Student: The target is a DUF4352 domain-containing protein from Listeriaceae: MKRFKWIPLLLLAVFCITACTNEADVIKEPQQVQASFPEDNKVNVASLDMTVGEVTDANKDIPVGDKLGNNKLVKLDVTLKNTTEYGIPIASSTFRILDSSGKYHRNYAMEDELGQIISGGEVLEGMIYFAIPKERTIEKVIYEDTTRSAYQEWRVEK

The starting minibinder is: DDDDEFQKELFKAVLEKNDKEAVEILLSKVKRVKDLSIDQLRILYQAVKIAKNSTNDEKIKEKLKDALRIIYKAKNKKREEEEEEDEQ

Folding the sequences together gives this model.
């Protein structure tokens, strides 16, 4: 069986088919990637000012009883500002990382992981955790929230 | 994929419904934690955490705190089971 990508709701390009010119390549792979924004890893994405810190070792934070096997735990610090007047949900599950072998990893659930609604105008600091094989390094951090049509990538320095 | 639809369903409930309706949906999934994959448990944990942090109803908040503990224990149990299967 083939893996379905996140194609569902973001193929809004379907709506432009009726107004399409005769160019056969009008609709192609995802159009949700936004341009990177400048310095200090601060970007505005979908009404959030996001600052992404470095990915750091979190092995000392592994709860007693958790079995990670050949994986290590790492954490990502984030700072978010809601630039609107209404609440915006932010969840660790909307972040993922790309490792040095080309594999993606979703968040590892932790009691103190980021997960709440940011009130309008407020700033939130939080942590997001990932479990990856011990011998691998992190190449990218990805934020994607398809319910808000939001997408952003950051490259991680090693 | 199925995990994206699961996340969309749960986050929509948390964002669009009143606290009582959202809790009913979340707790119905928590009652079936043994049927959920690790990825679904991860997503459910987030949805419950967001709802807990968003509600002003103390009785609802207590129920959601209990749900978080149940989901976390189920995650650990499911991870142990997957480790045992990989060793075969």
């Amino acid at each position: 069986m083939k893996r379905f990508k996140w194609i569902p709701l973001l193929l809004l390009a379907v709506f432009c088919i009726t107004a399409c010119t005769n160019e056969a390549d009008v609709i192609k792979e995802p159009q949700q990637v936004q341009a990177s924004f400048p310095e200090d890893n601060k970007v505005n994405v979908a009404s959030l000012d996001m600052t992404v810190g470095e990915v750091t070792d979190a092995n000392k934070d592994i709860p007693v009883g958790d079995k990670l096997g050949n994986n290590k735990l790492v954490k990502l610090d984030v700072t978010l500002k809601n630039t609107t007047e209404y609440g915006i949900p932010i969840a660790s599950s909307t972040f993922r990382i790309l490792d040095s072998s080309g594999k993606y990893h979703r968040n590892y659930a932790m009691e103190d992981e980021l997960g709440q609604i940011i009130s309008g105008g407020e700033v939130l600091e939080g942590m997001i955790y990932f479990a990856i094989p011990k011998e691998r390094t992190i190449e990218k951090v990805i934020y994607e929230d398809t319910t808000r049509s939001a997408y952003q990538e950051w490259r991680v320095e090693k | 994929d199925d995990d994206d639809e699961f996340q969309k369903e749960l986050f929509k409930a948390v964002l669009e419904k009143n606290d009582k309706e959202a809790v009913e949906i979340l707790l119905s999934k928590v009652k079936r934690v043994k049927d959920l994959s690790i990825d679904q448990l991860r997503i459910l944990y987030q949805a419950v955490k967001i709802a807990k942090n968003s509600t002003n109803d103390e009785k609802i908040k207590e129920k959601l705190k209990d749900a978080l503990r149940i989901i976390y224990k189920a995650k650990n149990k499911k991870r142990e089971e997957e480790e045992e299967e990989d060793e075969q």

Tutor: The structures and binding effects here, however plausible, are computed rather than measured.

Student: Does R to K at position 42, with E to Q at position 83, reduce predicted binding?

Tutor: Yes, it reduces it. In helix 3, lysine keeps arginine's contacts with target R106 and N107 and hydrogen-bonds to the N107 backbone. In helix 4, the new Q83 grazes target K67 and L68. These contacts don't explain the loss.

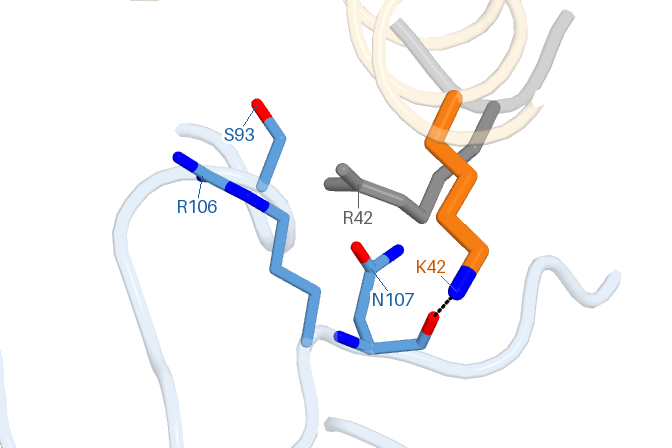
R to K at position 42 near target S93, R106 and N107, with the old side chain gray, the new orange and target residues blue. Each close-up shows one of several predicted models, with close polar atoms joined by dashes; some don't hold up in repeat predictions, and the text doesn't count them.

Student: What is the net effect of Y to N at position 45 with K to M at position 49?

Tutor: A large predicted loss, with no reliable pose. In the incumbent, Y45 rests against target A109 and E113, while K49 hydrogen-bonds to the target's E111 backbone. Losing the ring, the amine or both could be responsible.

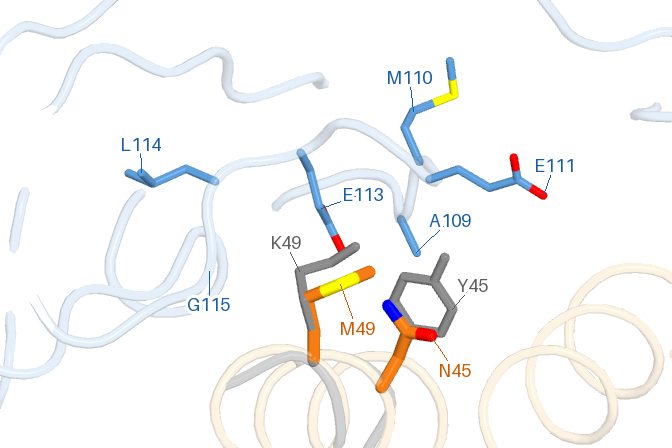
Y to N at position 45 and K to M at position 49, overlaid on the earlier pose beside target A109, E111 and E113.

Student: Can you tell me whether F to Y at position 11, with K to E at position 49, improves affinity?

Tutor: No, predicted affinity drops sharply, and the placement is again uncertain. Helix 1's F11 lies against target A91, where a hydroxyl may fit poorly. Glutamate at 49 would bring negative charge toward the target's acidic E111 and E113. Either could hurt.

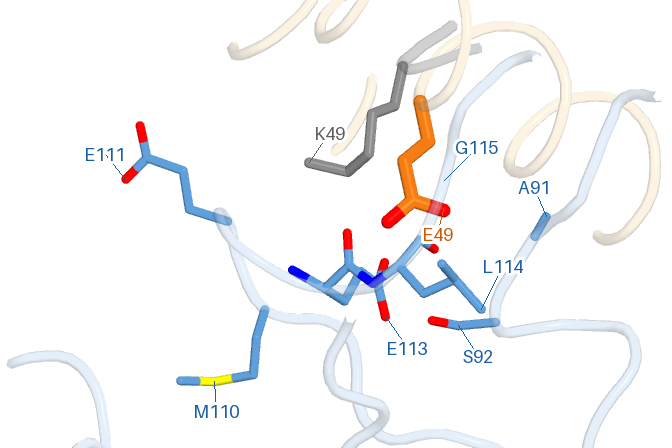
K to E at position 49, with target M110, E111 and E113.

Student: Weaker or stronger: the binder with N to R at position 53?

Tutor: Neither, in the prediction. Asparagine hydrogen-bonds to the target's G115 backbone and touches Q116. Arginine gives up Q116 but also reaches the backbone of E111 and E113. Extra hydrogen bonds need not add strength, and the incumbent stays.

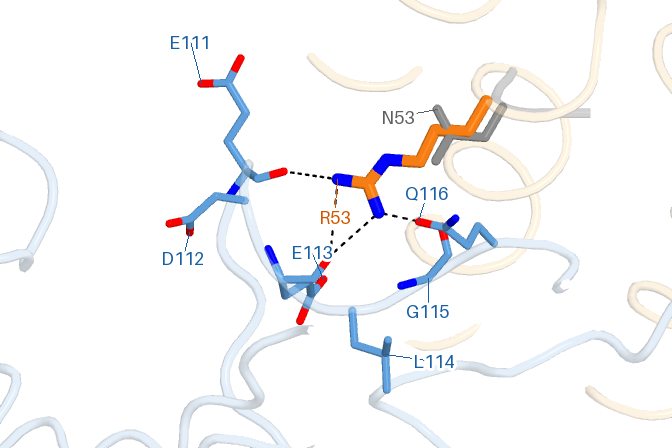
N to R at position 53, with target E111, E113, G115 and Q116.

Student: Is Y to W at position 72 expected to increase affinity?

Tutor: No; a large decrease is expected. Tyrosine in helix 4 hydrogen-bonds to target D66. Tryptophan lies against target Y108 and A109 but loses that bond, and the binder's N76 loses its own bond to D66. The bulkier ring probably disrupts this polar anchor.

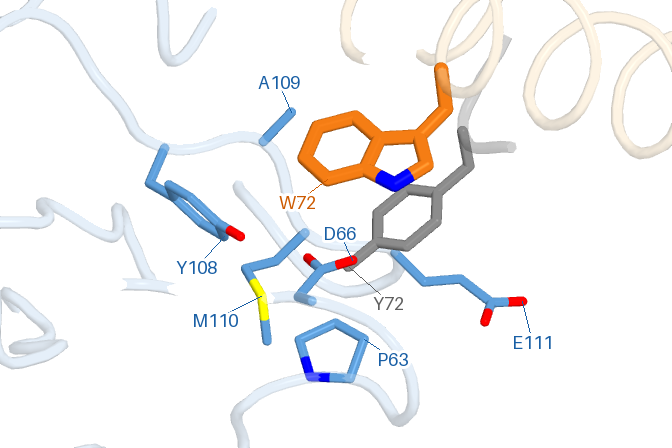
Y to W at position 72, with target D66, Y108 and A109.

Student: What's the verdict on Y to F at position 45?

Tutor: Unfavorable: weaker predicted binding. Phenylalanine keeps the contacts with target A109 and E113 and adds M110, so lost packing is no explanation. The hydroxyl seems to matter, perhaps because it suits these acidic surroundings.

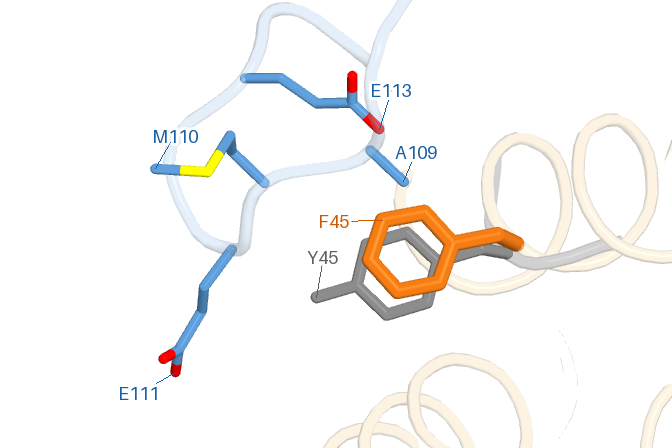
Y to F at position 45, with target A109, M110 and E113.

Student: Does Q to H at position 7 reduce binding?

Tutor: No, predicted binding holds. This helix 1 position trades a hydrogen bond with target S93 for contact with T147, apparently an even exchange. Q7 stays.

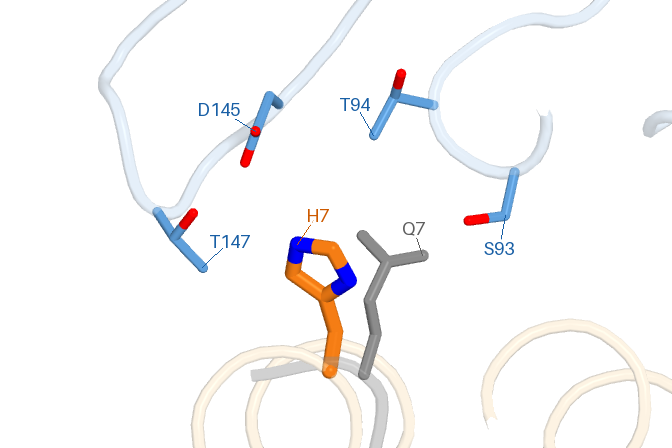
Q to H at position 7, with target S93 and T147.

Student: What is the net effect of E to P at position 5?

Tutor: No net effect is predicted. Neither residue makes lasting target contact, and proline is often tolerated near the start of a helix. The incumbent stands.

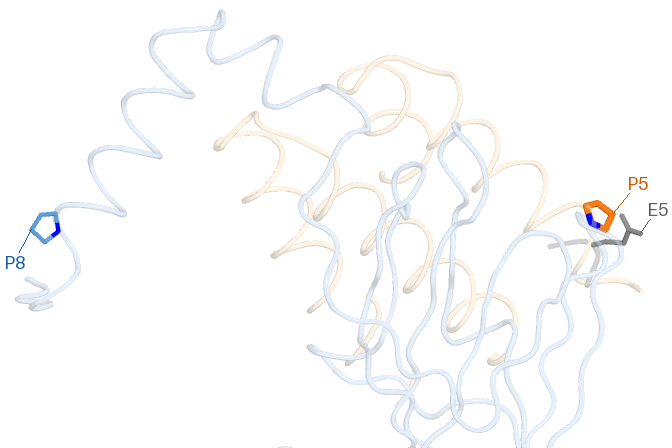
E to P at position 5, with target P8.

Student: Could you tell me whether R to F at position 79 improves affinity?

Tutor: Yes, predicted affinity improves greatly. Arginine in helix 4 only skims target K67 and Y108. Phenylalanine settles against L68, Y108 and A131, a hydrophobic patch that likely suits a ring better than a charge. The binder's K75 also gains a hydrogen bond to the target's A109 backbone. This becomes the incumbent.

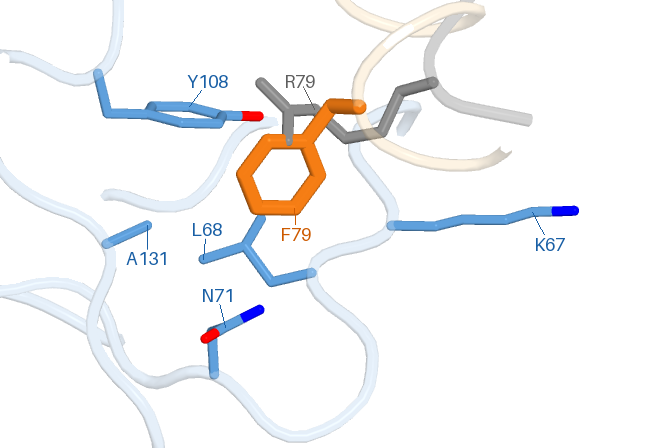
R to F at position 79, with target L68, Y108 and A131.

Student: Weaker or stronger: N to R at position 53 with E to T at position 83?

Tutor: Stronger, by prediction, and both are carried forward. Arginine adds the target's E113 backbone to the existing bond with G115. Threonine gives up glutamate's hydrogen bond to target N71 and only brushes L68 through N71. Arginine alone was neutral earlier, but that design lacked F79, so the credit can't be assigned.

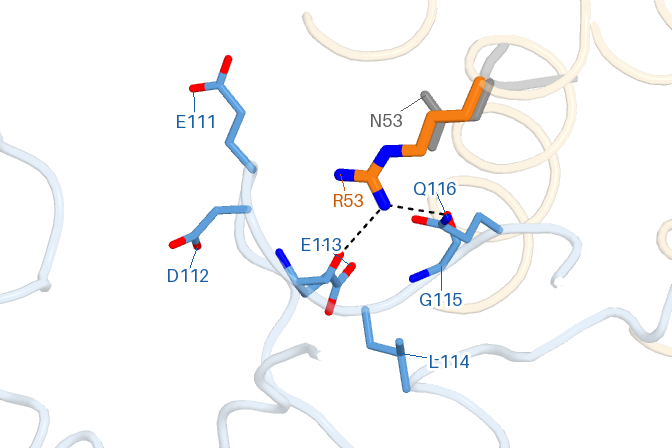
N to R at position 53, with target E113 and G115.

Student: Is Q to Y at position 46, with I to Q at position 50, expected to increase affinity?

Tutor: No; a large decrease is expected, and no dependable pose emerges. In the incumbent, Q46 hydrogen-bonds to target E113 and the backbone of S92 and L114, while I50 covers G115 through I117. Tyrosine may crowd the first site, or glutamine may weaken the nonpolar contact at the second.

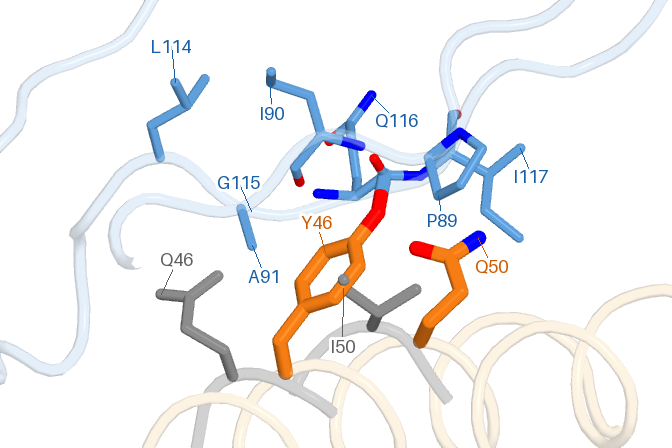
Q to Y at position 46 and I to Q at position 50, with target A91, L114, Q116 and I117.

Student: What's the verdict on D to S at position 39?

Tutor: Unfavorable: much weaker predicted binding. Both residues only graze target R106, but the binder's R42 loses hydrogen bonds to target S93 and N107, though it gains the N107 backbone, and K75 loses its bond to target A109. Aspartate's charge may offset the neighboring arginines, binder R42 and target R106.

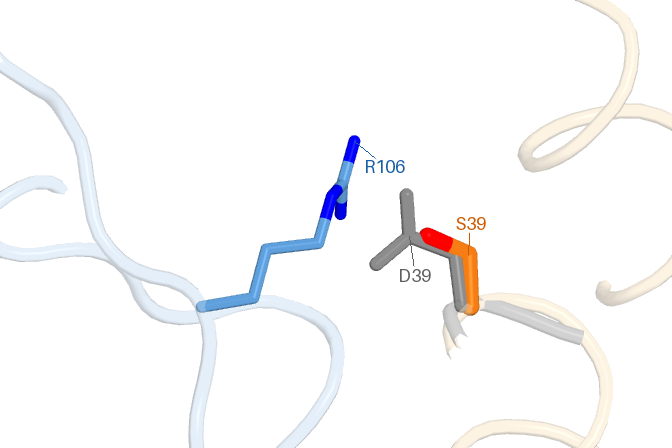
D to S at position 39, with target R106.

Student: Does R to Q at position 42, with Q to E at position 46, reduce binding?

Tutor: Yes, predicted binding falls steeply. Q42 leaves target R106 for the stretch from N107 to A109, while E46 hydrogen-bonds to target S93 and sits near the like-charged E113. The pose shifts, pulling the binder's Y45 off E113 and I50 off Q116 and I117. Neither mutation can be blamed alone.

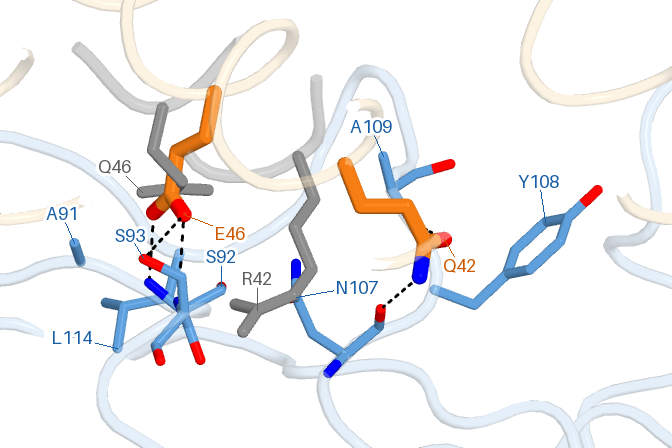
R to Q at position 42 and Q to E at position 46, with target S93, N107 and A109.

Student: What is the net effect of Q to D at position 46?

Tutor: A net predicted gain, making this the incumbent. Aspartate gives up glutamine's bonds to target E113 and L114, keeps A91 and the S92 backbone, and adds S93's backbone and side chain. A short carboxylate seems to suit these hydrogen-bond donors despite E113 nearby, so that repulsion alone is unlikely to explain the previous round.

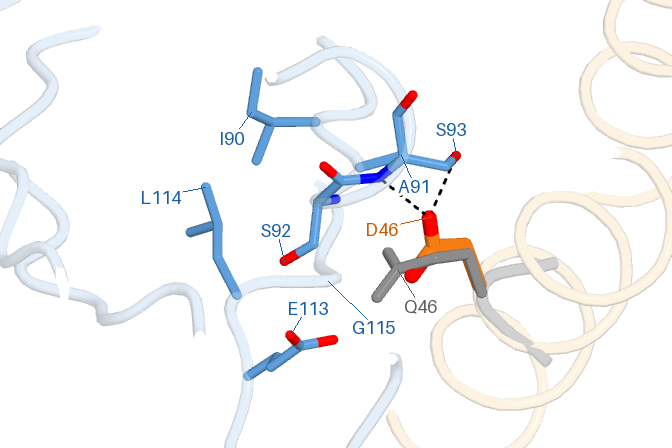
Q to D at position 46, with target A91, S92, S93 and E113.

Student: Can you say whether K to R at position 8 improves affinity?

Tutor: No, predicted affinity is steady. Arginine makes fuller contact with target T147 than lysine does, but this seems to add little. K8 stays.

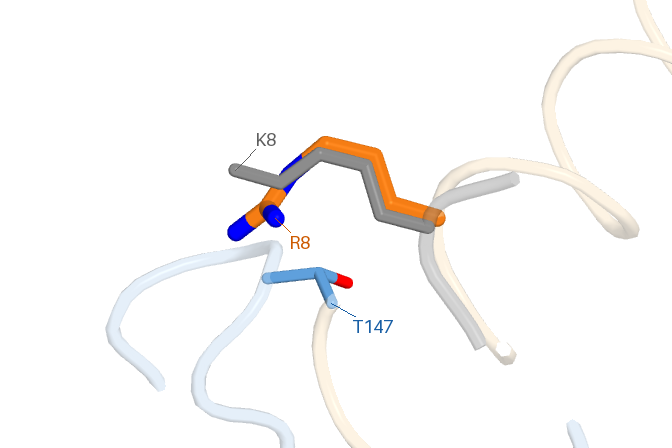
K to R at position 8, with target T147.

Student: Weaker or stronger: the binder with D to K at position 35?

Tutor: Neither is predicted. This helix 2 position has no persistent target contact with either charge, so the incumbent is unchanged.

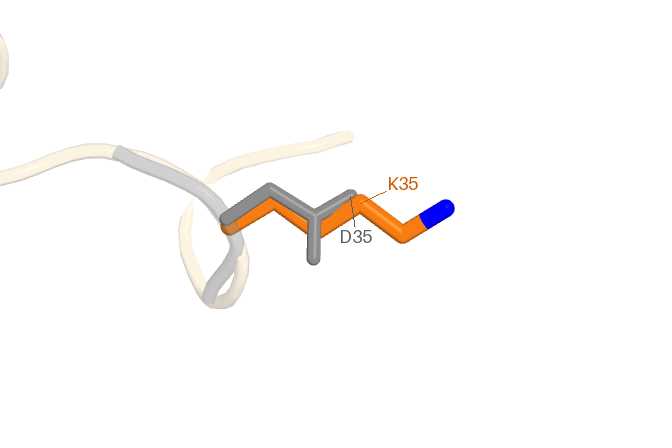
D to K at position 35, with no target residue close enough to draw.

Student: Is R to Q at position 42, with K to Y at position 49, expected to increase affinity?

Tutor: No; a large decrease is expected. Q42 again leaves target R106. Tyrosine keeps lysine's backbone bonds to target E111 and E113 but loses M110, and removes a positive charge beside an acidic loop. Both positions have fared badly in other pairs, so either could be responsible.

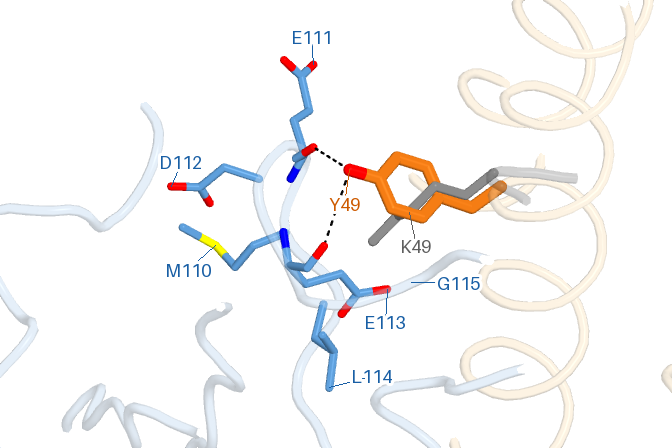
K to Y at position 49, with target M110, E111 and E113.

Student: Which design comes out best?

Tutor: The one carrying Q to D at position 46, N to R at position 53, R to F at position 79 and E to T at position 83. It is predicted to bind far better than the start, with a confidently modelled interface: DDDDEFQKELFKAVLEKNDKEAVEILLSKVKRVKDLSIDQLRILYDAVKIAKRSTNDEKIKEKLKDALRIIYKAKNKKFEEETEEDEQ

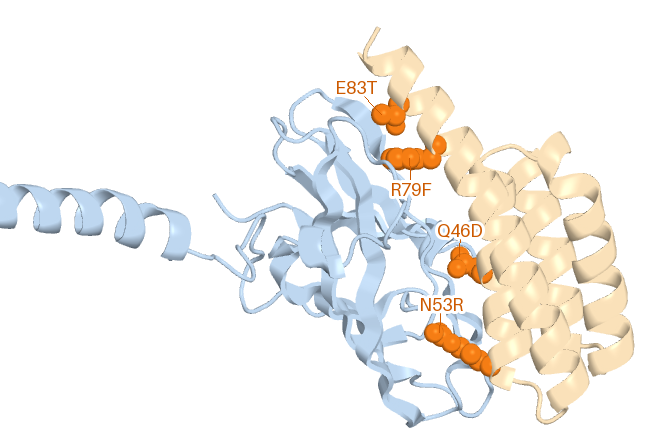
The final complex, with the target pale blue, the binder pale orange and the changed side chains as orange spheres.

Student: What does this target want from a binder?

Tutor: On helix 4, the predictions favor a hydrophobic ring at 79 against target L68, Y108 and A131, and Y72 and N76 hydrogen-bonding to target D66.

On helix 3, they favor aspartate at 46 for target S92 and S93, and at 39, which forms a salt bridge with target R106 in the final model. Tyrosine suits 45. The binder's basic K49, K52 and R53 meet the target's acidic loop around E111, largely through its backbone. Binder F11, L15 and I50 supply nonpolar contact around target P89, A91 and I117. Keeping R42, K49 and I50 looks prudent, though they were only changed in pairs.

The predictions argue against tryptophan at 72, phenylalanine at 45 and serine at 39, while the changes tried at 5, 7, 8 and 35 make little difference.